# Substitutions at a minibinder interface with a Chloroflexota DUF402 domain

The target is a DUF402 domain-containing protein from Chloroflexota.

Target sequence: MKPGDVIWVRVFKADGSTHRWWQAVVESADADCVITYAKAGNQVFHNPNRFRKPVFFQKYDIRSYYWPGRRYDFLEVYWPDGRLHELYADITSPVEVLADEVRFVDHELDVQMYAGKPPLIVDQDEFAEAAQEYHYTDDFMAVCNAQAEALLPLMAHWQPVGIQTSGEPATGPDS

Starting minibinder sequence: GPKPGETDEERRARIQKFGRRALKVAVMYADVDEEYLSALIASGEKADLKIAALALADYFSPEEKADIMEFTNQ

Backbone model:
């Protein structure tokens, strides 16, 4: 992966079924982290068994951070005008970074921080339902909850980068 | 339709669950009043659930939408 590459991000449920997937542009990539940017209007595909029209379009610009092997992703979510909407983290299986895609399971537990508000662990009711449906052990739930707790101070001290500025206009000799 | 042995209270809770999942998706893609719709879903009143279901119509499966409309039109 290198800056400018278009990659797939694929999110699964704990039973191995697909949940949602989209393409994003690599902003930077090294052995430690892949950072992607997807602009408002980007298509997001959802499992067709879940929705009548399973293709949606992003409302926000989203910068995403994927650290191989970490049990979370991390998102900076912006209105297209550049205002920070929120920071968001999904609690996941260890994030897998492949040559042309990123993969993980979403465990239905999340950490969210609206701009100007403190971070909160959210979706605990969905996490409890997922635990029953997918038979999460108490030890596994403890791992997920500990990861969510660890994200609270990380998110509170995070310095958002800001929206991706438009590239220079195509004003070269041939434009 | 209701599931075998499902009470009206259990059916309401299941429909509220459909509503919460739909709202979570809708806030990612549409300009919806999350606080307002969340309150309608939480009330569990058939009239409120119907308003929320119509606002969130694109975010249900066909089976869920049919079940919600059957329940809320009774």
């Amino acid at each position: 992966m290198k800056p400018g590459d278009v990659i797939w991000v694929r999110v699964f449920k704990a039973d191995g079924s697909t949940h949602r997937w989209w393409q994003a542009v690599v902003e930077s990539a090294d052995a430690d982290c892949v950072i992607t940017y997807a602009k408002a209007g980007n298509q997001v595909f959802h499992n067709p068994n879940r929705f009548r029209k399973p293709v949606f379009f992003q409302k926000y610009d989203i910068r995403s951070y994927y650290w191989p092997g970490r049990r979370y992703d991390f998102l900076e979510v912006y209105w297209p005008d550049g205002r920070l909407h929120e920071l968001y983290a999904d609690i996941t299986s260890p994030v897998e970074v492949l040559a042309d895609e990123v993969r993980f399971v979403d465990h239905e537990l999340d950490v969210q921080m609206y701009a100007g508000k403190p971070p909160l662990i959210v979706d605990q009711d969905e996490f409890a339902e997922a635990a029953q449906e997918y038979h999460y052990t108490d030890d596994f739930m403890a791992v997920c909850n500990a990861q969510a707790e660890a994200l609270l101070p990380l998110m509170a001290h995070w310095q958002p980068v800001g929206i991706q500025t438009s590239g220079e206009p195509a004003t070269g000799p041939d434009s | 339709g209701p599931k075998p042995g499902e009470t009206d209270e259990e059916r309401r809770a299941r429909i509220q669950k459909f509503g919460r999942r739909a709202l979570k998706v809708a806030v990612m893609y549409a300009d919806v009043d999350e606080e307002y719709l969340s309150a309608l879903i939480a009330s569990g009143e058939k009239a409120d659930l119907k308003i929320a279901a119509l606002a969130l119509a694109d975010y249900f499966s066909p089976e869920e939408k049919a079940d919600i409309m059957e329940f809320t039109n009774q």

Every structure, contact and binding outcome described here was computed, and none was measured in the laboratory.

## 1. F60Y + P62D

The starting design was the first reference. The binder's F60, in a loop, made only slight contact with target residues R50, F51 and R52, while P62, at the start of helix 4, packed against R52. The first candidate made one side chain more polar and gave the other a negative charge.

Predicted binding was essentially unchanged, and the reference stayed as it was. In the model, Y60 formed a backbone-to-backbone hydrogen bond with R52, and D62 replaced the proline's packing with a salt bridge to the same arginine. One kind of contact with R52 probably made up for the other.

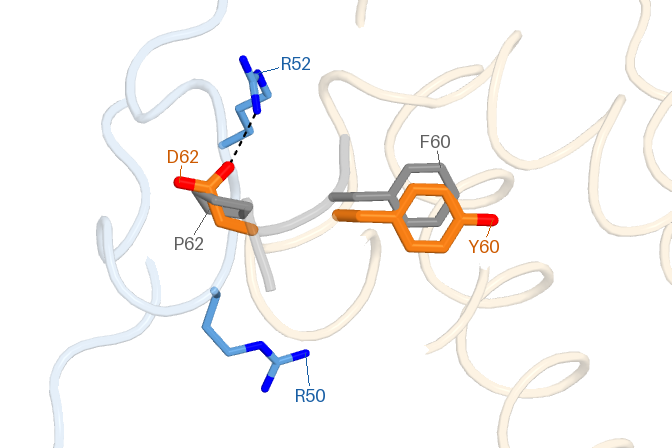
Close-up of F60Y + P62D, with the old side chains in gray, the new ones in orange and target residues R50 and R52 in blue. The close-ups each come from a single predicted structure, whose polar contacts are dashed; the text counts only contacts that most of the models share.

## 2. A22W + Y29V

Both positions lie on helix 1 of the binder. A22 had no steady contact with the target. Y29 was buried among V44, H46, F56, F57 and Q58 and also hydrogen-bonded to H46. The candidate put a large aromatic at the first position and removed one from the second.

The calculation strongly disfavored this pair, and neither substitution was kept. The model gave no reliable placement for either new side chain, so there are no new contacts to interpret. Valine is smaller than tyrosine and has no hydroxyl, so it probably could not replace Y29's contacts, but the bulky W22 may also have contributed.

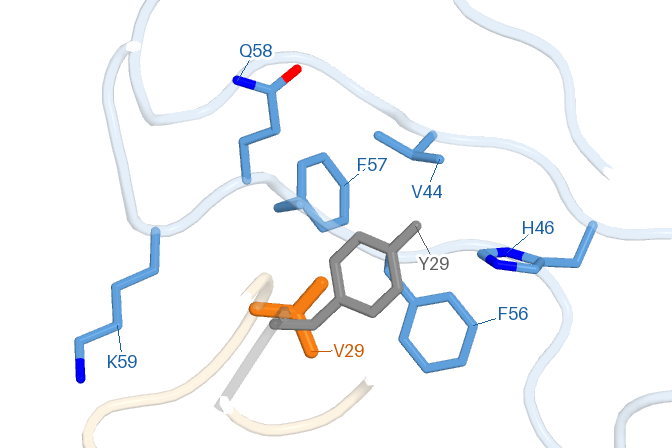
Close-up of Y29V, with target residues V44, H46, F56, F57, Q58 and K59.

## 3. V27R + M28F

Further along helix 1, V27 and M28 each made only slight contact with the target's K59 and Y60. The candidate replaced them with a positive charge and an aromatic ring.

The modelled interface improved, and both substitutions were carried into the reference. R27 formed a salt bridge with E86, on a target strand. F28 packed on Y60, and its backbone hydrogen-bonded to the backbone of K59. A likely reason is that opposite charges and aromatic packing replaced two weak contacts, though the pair was tested only together.

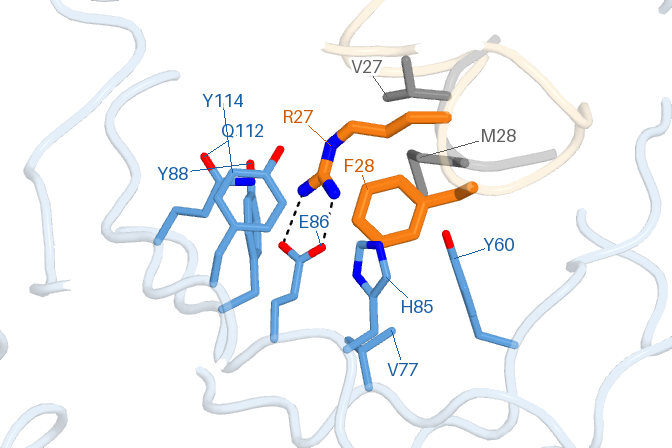
Close-up of V27R + M28F, with target residues Y60, V77, H85, E86, Y88, Q112 and Y114.

## 4. R27Q + D58S

This candidate removed a charge at each of two positions. R27 held the salt bridge with E86. D58, in the loop before helix 4, formed salt bridges with R52 and K53, packed on K53 and shared a backbone hydrogen bond with R52.

It was a much poorer predicted binder, and the reference did not change. Q27 only grazed K59, Y60 and Y114, and S58 was left with slight contacts around R52 and K53. Neutral side chains cannot form salt bridges, which probably explains much of the loss, but the shares of the two positions cannot be separated.

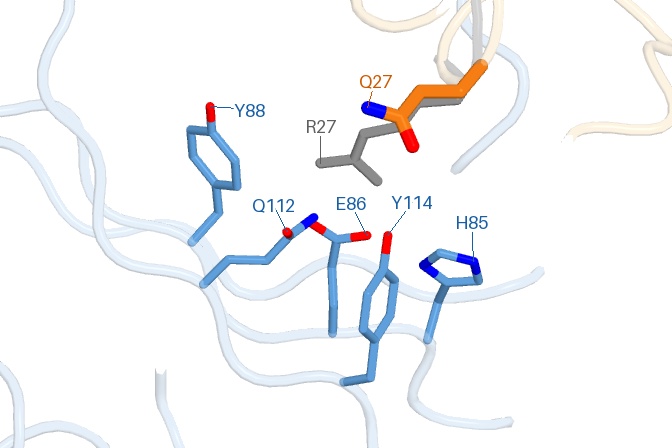
Close-up of R27Q, with target residues H85, E86, Y88, Q112 and Y114.

## 5. V32E + E64S

V32, in the loop after helix 1, lightly touched K59. E64, on helix 4, lightly touched R50. The candidate added a negative charge at one position and removed one at the other.

By the model, this version was about as likely to bind as the reference, which was retained. Neither E32 nor S64 kept a steady contact with the target. Elsewhere, R27 gained a backbone hydrogen bond to K59, while the binder's R20 lost a salt bridge with D125. Since both original contacts were weak, their loss probably cost little.

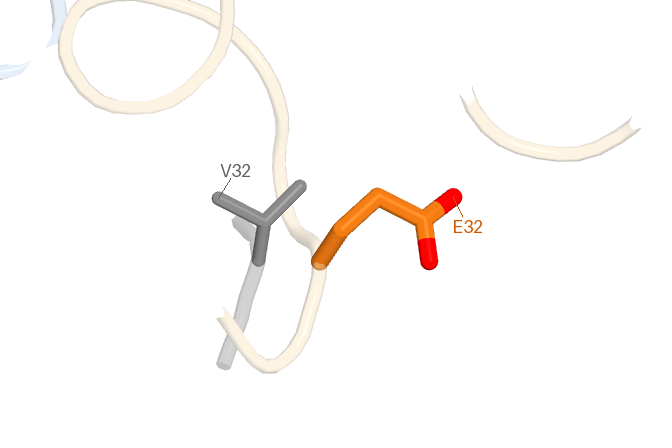
Close-up of V32E, with no target residue near enough to be drawn.

## 6. R20K + Y59H + F60L + S61A

R20, on helix 1, formed a salt bridge with D125. The other three positions form a continuous stretch of loop: Y59 packed on F56, while F60 and S61 made backbone-to-backbone hydrogen bonds with R52 and R50, respectively.

The calculation disfavored the combination, and all four substitutions were dropped. K20 kept the salt bridge, H59 still packed on F56, and L60 kept its backbone bond. A61 lost its bond to R50 and made only slight contact there. That loss is the clearest change and may have contributed, but the candidate does not isolate it.

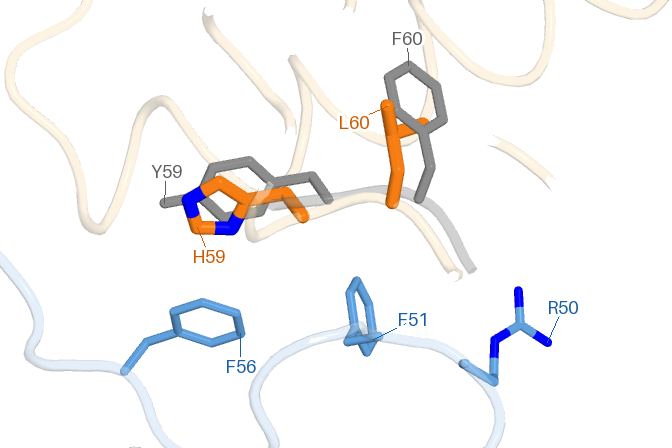
Close-up of Y59H + F60L, with target residues R50, F51 and F56.

## 7. A30S + V32G

Both residues sit in the loop after helix 1. The backbone of A30 hydrogen-bonded to K59, and V32 touched the same lysine lightly. The candidate exchanged them for a small polar residue and for glycine.

Predicted binding held level, so the reference was left alone. S30 kept the backbone bond, and G32 kept its slight contact. This result fits a limited role for both side chains, since the main contact here came from the backbone.

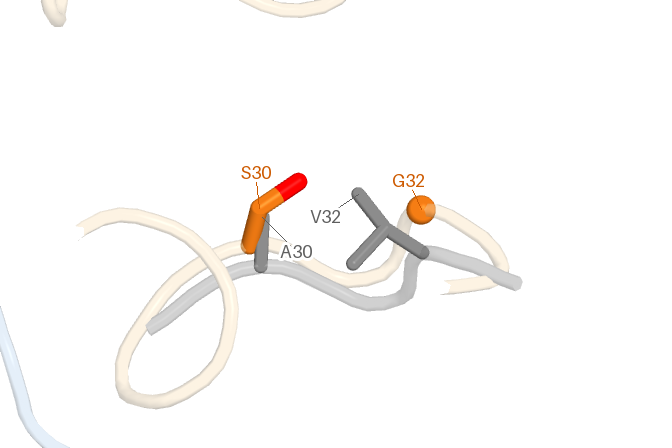
Close-up of A30S + V32G, with no target residue near enough to be drawn.

## 8. R21K + D31E

R21, on helix 1, packed on E126 and also lay near R50, which carries the same charge. D31, in the following loop, touched K59 lightly. Each substitution preserved the charge at its position.

The candidate matched the reference in predicted binding and did not replace it. K21 and E31 kept the contacts of the residues they replaced. R27 gained a backbone hydrogen bond to K59, while D58 lost its backbone bond with R52. Keeping the charges probably explains why so little changed.

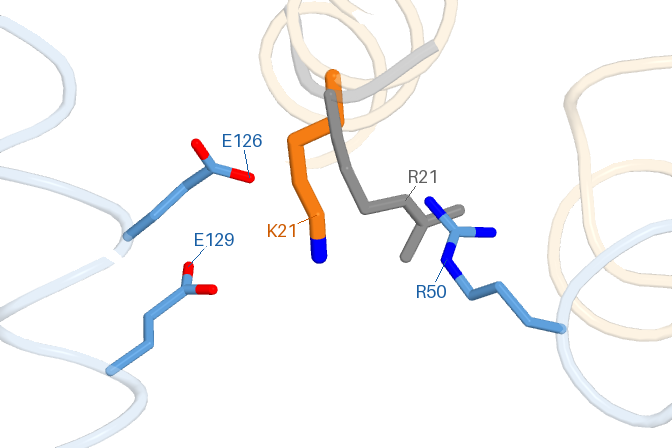
Close-up of R21K, with target residues R50, E126 and E129.

## 9. V25T + R27S

On helix 1, V25 packed on F51 and R27 formed its salt bridge with E86. The candidate placed a small hydroxyl-bearing residue at each position.

It was a poorer predicted binder, and the reference stood. T25 still packed on F51. S27 lost the salt bridge, although its backbone hydrogen-bonded to K59. K24 gained a hydrogen bond to Y88 and D31 a salt bridge with K59, while E34 lost its hydrogen bond to Y114. The missing charge at position 27 is a plausible cause, though T25 may also have mattered.

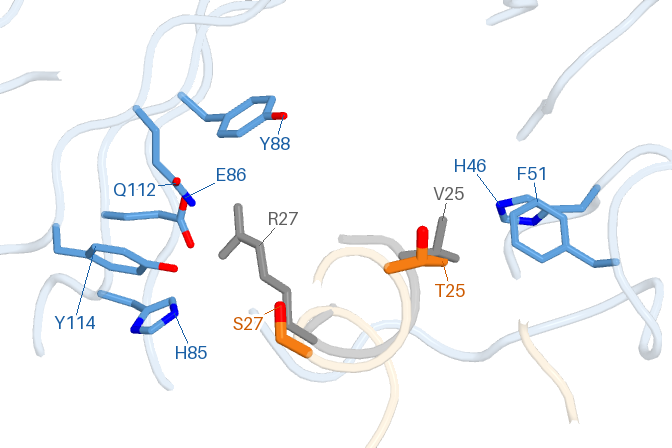
Close-up of V25T + R27S, with target residues H46, F51, H85, E86, Y88, Q112 and Y114.

## 10. R21Y + K24Y + R27F + S61D

Three of these substitutions replaced positive charges on helix 1 with aromatic rings. R21 packed on E126, K24 formed salt bridges with D110, D123 and E126, and R27 paired with E86. The fourth put a negative charge at S61, whose backbone bonded to that of R50.

Predicted binding was greatly diminished, and nothing was carried forward. The model did not place the altered residues reliably, so it offers no new contacts. Losing three positive charges beside an acidic surface is a likely contributor, but S61D changed at the same time.

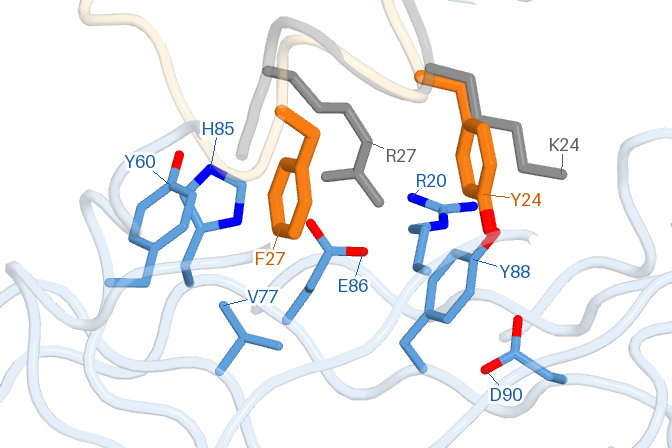
Close-up of K24Y + R27F, with target residues R20, Y60, V77, H85, E86, Y88 and D90.

## 11. K24E + S61N

K24 again had its salt bridges with D110, D123 and E126, and S61 its backbone bond with R50. The candidate reversed the charge at the first position and enlarged the polar side chain at the second.

By the model, it was far less likely to bind, and the reference remained in place. E24 formed a salt bridge with R50 instead, while N61 lost the backbone bond and only brushed F51 and R52. D58 also lost its contacts with R52. A negative charge at position 24 would be expected to repel the nearby acidic residues, although N61 may share responsibility.

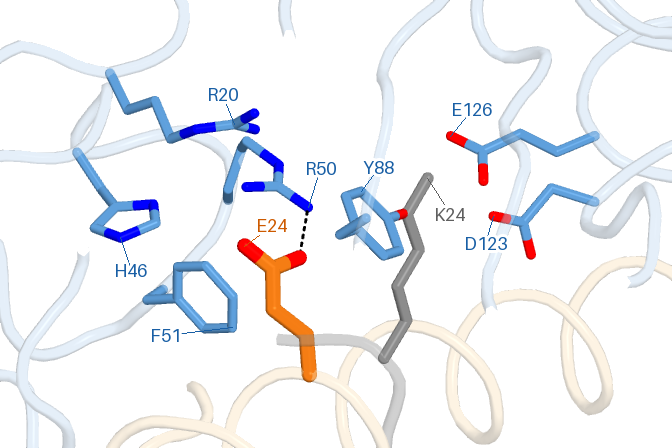
Close-up of K24E, with target residues R20, H46, R50, F51, Y88, D123 and E126.

## 12. E34V + F60Y

E34, on helix 2, hydrogen-bonded to Y114. F60 contributed a backbone-to-backbone hydrogen bond with R52. The candidate replaced the acid with a nonpolar residue and returned to the tyrosine tried earlier at position 60.

The calculation found no meaningful difference, and neither substitution was adopted. V34 had no steady contact with the target, while Y60 kept the backbone bond. The hydrogen bond from E34 therefore seems to have added little, at least in this pairing.

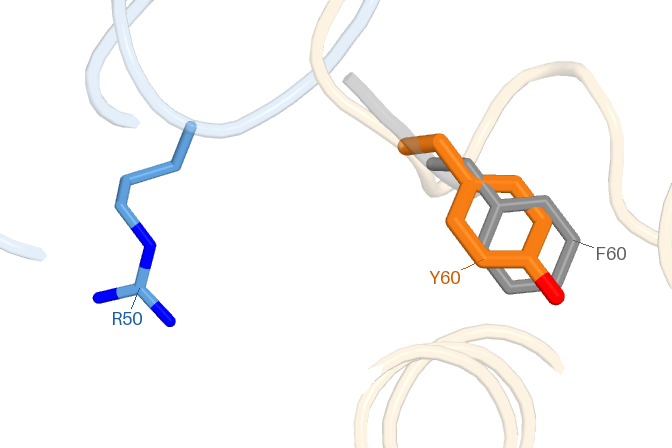
Close-up of F60Y, with target residue R50.

## 13. E64Q + K65F

These neighbors lie on helix 4. E64 touched R50 only lightly, and K65 had no steady contact with the target. The candidate removed a charge from each and introduced an aromatic ring at position 65.

It was a better predicted binder, and both substitutions joined the reference. F65 packed on R52, as did P62, while Q64 made no steady contact. Two salt bridges disappeared elsewhere: R20 with D125, and D58 with R52. The new packing by F65 is the likeliest source of the gain, though E64Q was not tested apart from it.

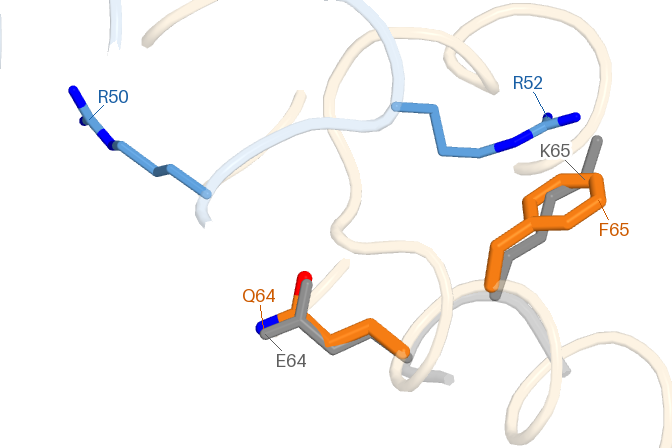
Close-up of E64Q + K65F, with target residues R50 and R52.

## 14. V25E + F28H + P62L + F65N

V25 packed on F51, F28 packed on Y60 and bonded to K59 through its backbone, and P62 and F65 both packed on R52. The candidate made three of these positions more polar and gave the fourth a larger nonpolar side chain.

The modelled interface deteriorated, and the reference was unchanged. E25 formed a salt bridge with the target's R20, and L62 gained contacts from N49 to R52. H28 kept only the backbone bond, however, and N65 had no steady contact. The loss of aromatic packing at positions 28 and 65 may have outweighed the gains.

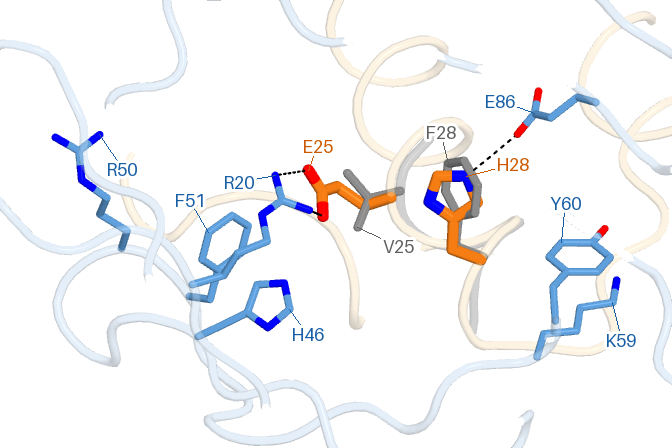
Close-up of V25E + F28H, with target residues R20, H46, R50, F51, K59, Y60 and E86.

## 15. K24M + R27H + A30I + Y59L

K24 now formed salt bridges with D123 and E126, and R27 with E86. A30 touched K59 lightly, and Y59 packed on F56. Three of the replacements were nonpolar, and the other was histidine.

This candidate was predicted to bind less well and was set aside. M24 packed on D123 and E126 but could not pair with their charges. H27 hydrogen-bonded to E86 and Q112, I30 bonded to K59 through its backbone, and L59 packed on F51 and F56. Despite these contacts, the loss of charge at position 24 may have weakened the interface.

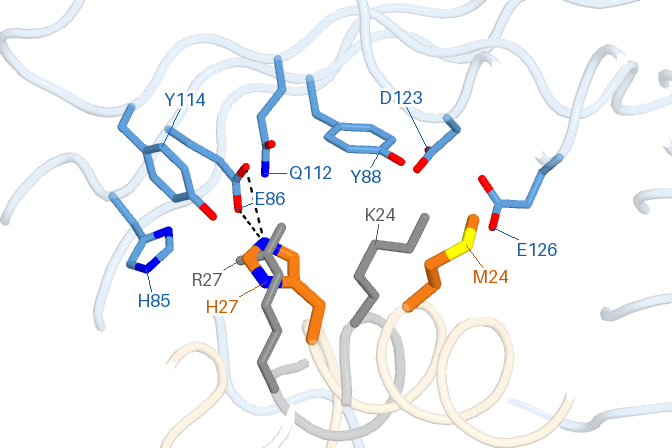
Close-up of K24M + R27H, with target residues H85, E86, Y88, Q112, Y114, D123 and E126.

## 16. F28T + D58Q

F28 packed on Y60 and bonded to K59 through its backbone. D58 packed on K53 and F56 and shared a backbone bond with R52. The candidate replaced the ring with a small polar side chain and the acid with its neutral, longer counterpart.

The calculation disfavored the change, and the reference was kept. T28 only skimmed K59 and Y60, while Q58 still packed on K53 but lost its other contacts. Threonine has no aromatic ring to pack on Y60, a probable part of the loss, with Q58 as a possible second part.

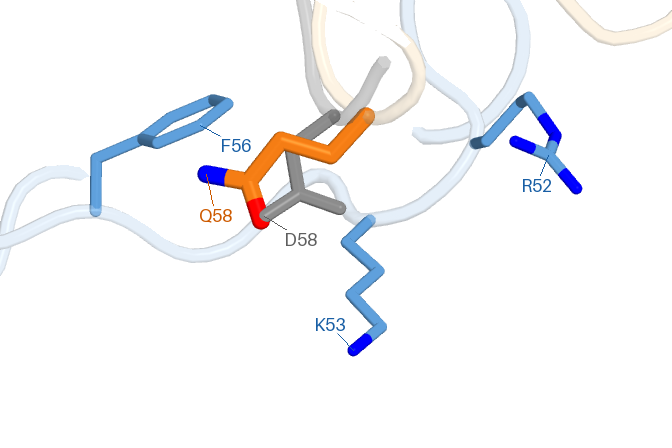
Close-up of D58Q, with target residues R52, K53 and F56.

## 17. R20E + F28W + Y36E + P62D

R20 and Y36, on helices 1 and 2, had no steady contact with the target. F28 packed on Y60, and P62 packed on R52. The candidate enlarged the aromatic at position 28 and introduced three negative charges.

The combination was predicted to boost binding, and all four substitutions entered the reference. W28 kept its backbone bond to K59 and packed on I62, V77 and Y88. D62 formed a salt bridge with R52, while E20 and E36 still made no steady contact. The larger ring's broader packing is a reasonable explanation, but the other three changes were not separated from it.

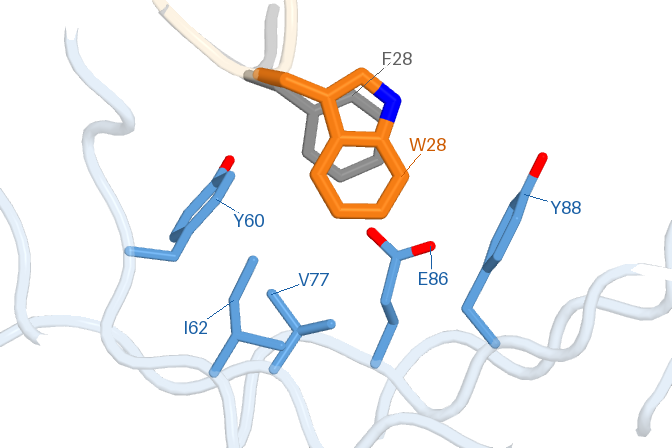
Close-up of F28W, with target residues Y60, I62, V77, E86 and Y88.

## The final design

The last reference was the best design overall, with a large predicted improvement over the starting sequence. It carried R20E, V27R, M28W, Y36E, P62D, E64Q and K65F.

Final minibinder sequence: GPKPGETDEERRARIQKFGERALKVARWYADVDEEELSALIASGEKADLKIAALALADYFSDEQFADIMEFTNQ

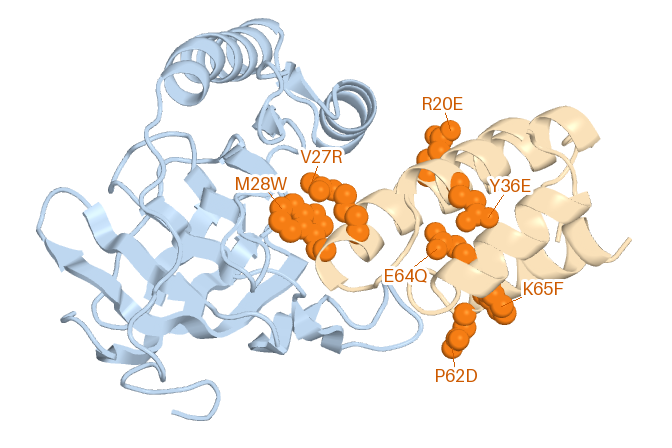
The whole final complex, with the target in pale blue, the binder in pale orange and the side chains that differ from the start as orange spheres.

## What this target wants from a binder

The predictions favor a helix 1 that carries positive charge toward the target's acidic residues. At position 24, lysine faces D123, D125 and E126, and the tyrosine, glutamate and methionine versions all fared worse. At position 27, arginine pairs with E86, and glutamine, serine, phenylalanine and histidine all appeared in poorer candidates. Position 21 tolerated lysine in place of arginine, which suggests that charge matters more there than the exact side chain.

The same helix also needs aromatic residues. Y29 fills the pocket around V44, H46, F56 and F57, and position 28 favors a large ring, with tryptophan in the final design. Histidine and threonine at position 28 came with losses. V25, which packs on F51, is best left alone on present evidence.

Around the target's R50, R52 and K53, the predictions favor D58, Y59, S61 and F65. Position 62 accepts aspartate, which can pair with R52, and position 60 accepts tyrosine. Positions 30, 31, 32, 34 and 64 tolerated some changes with little predicted effect.

The main things to avoid are removing positive charge at positions 24 and 27, shrinking the aromatics at 28 and 29, and altering S61. Nearly all of this evidence comes from combined substitutions, so the role of any single position remains an inference until it is tested alone.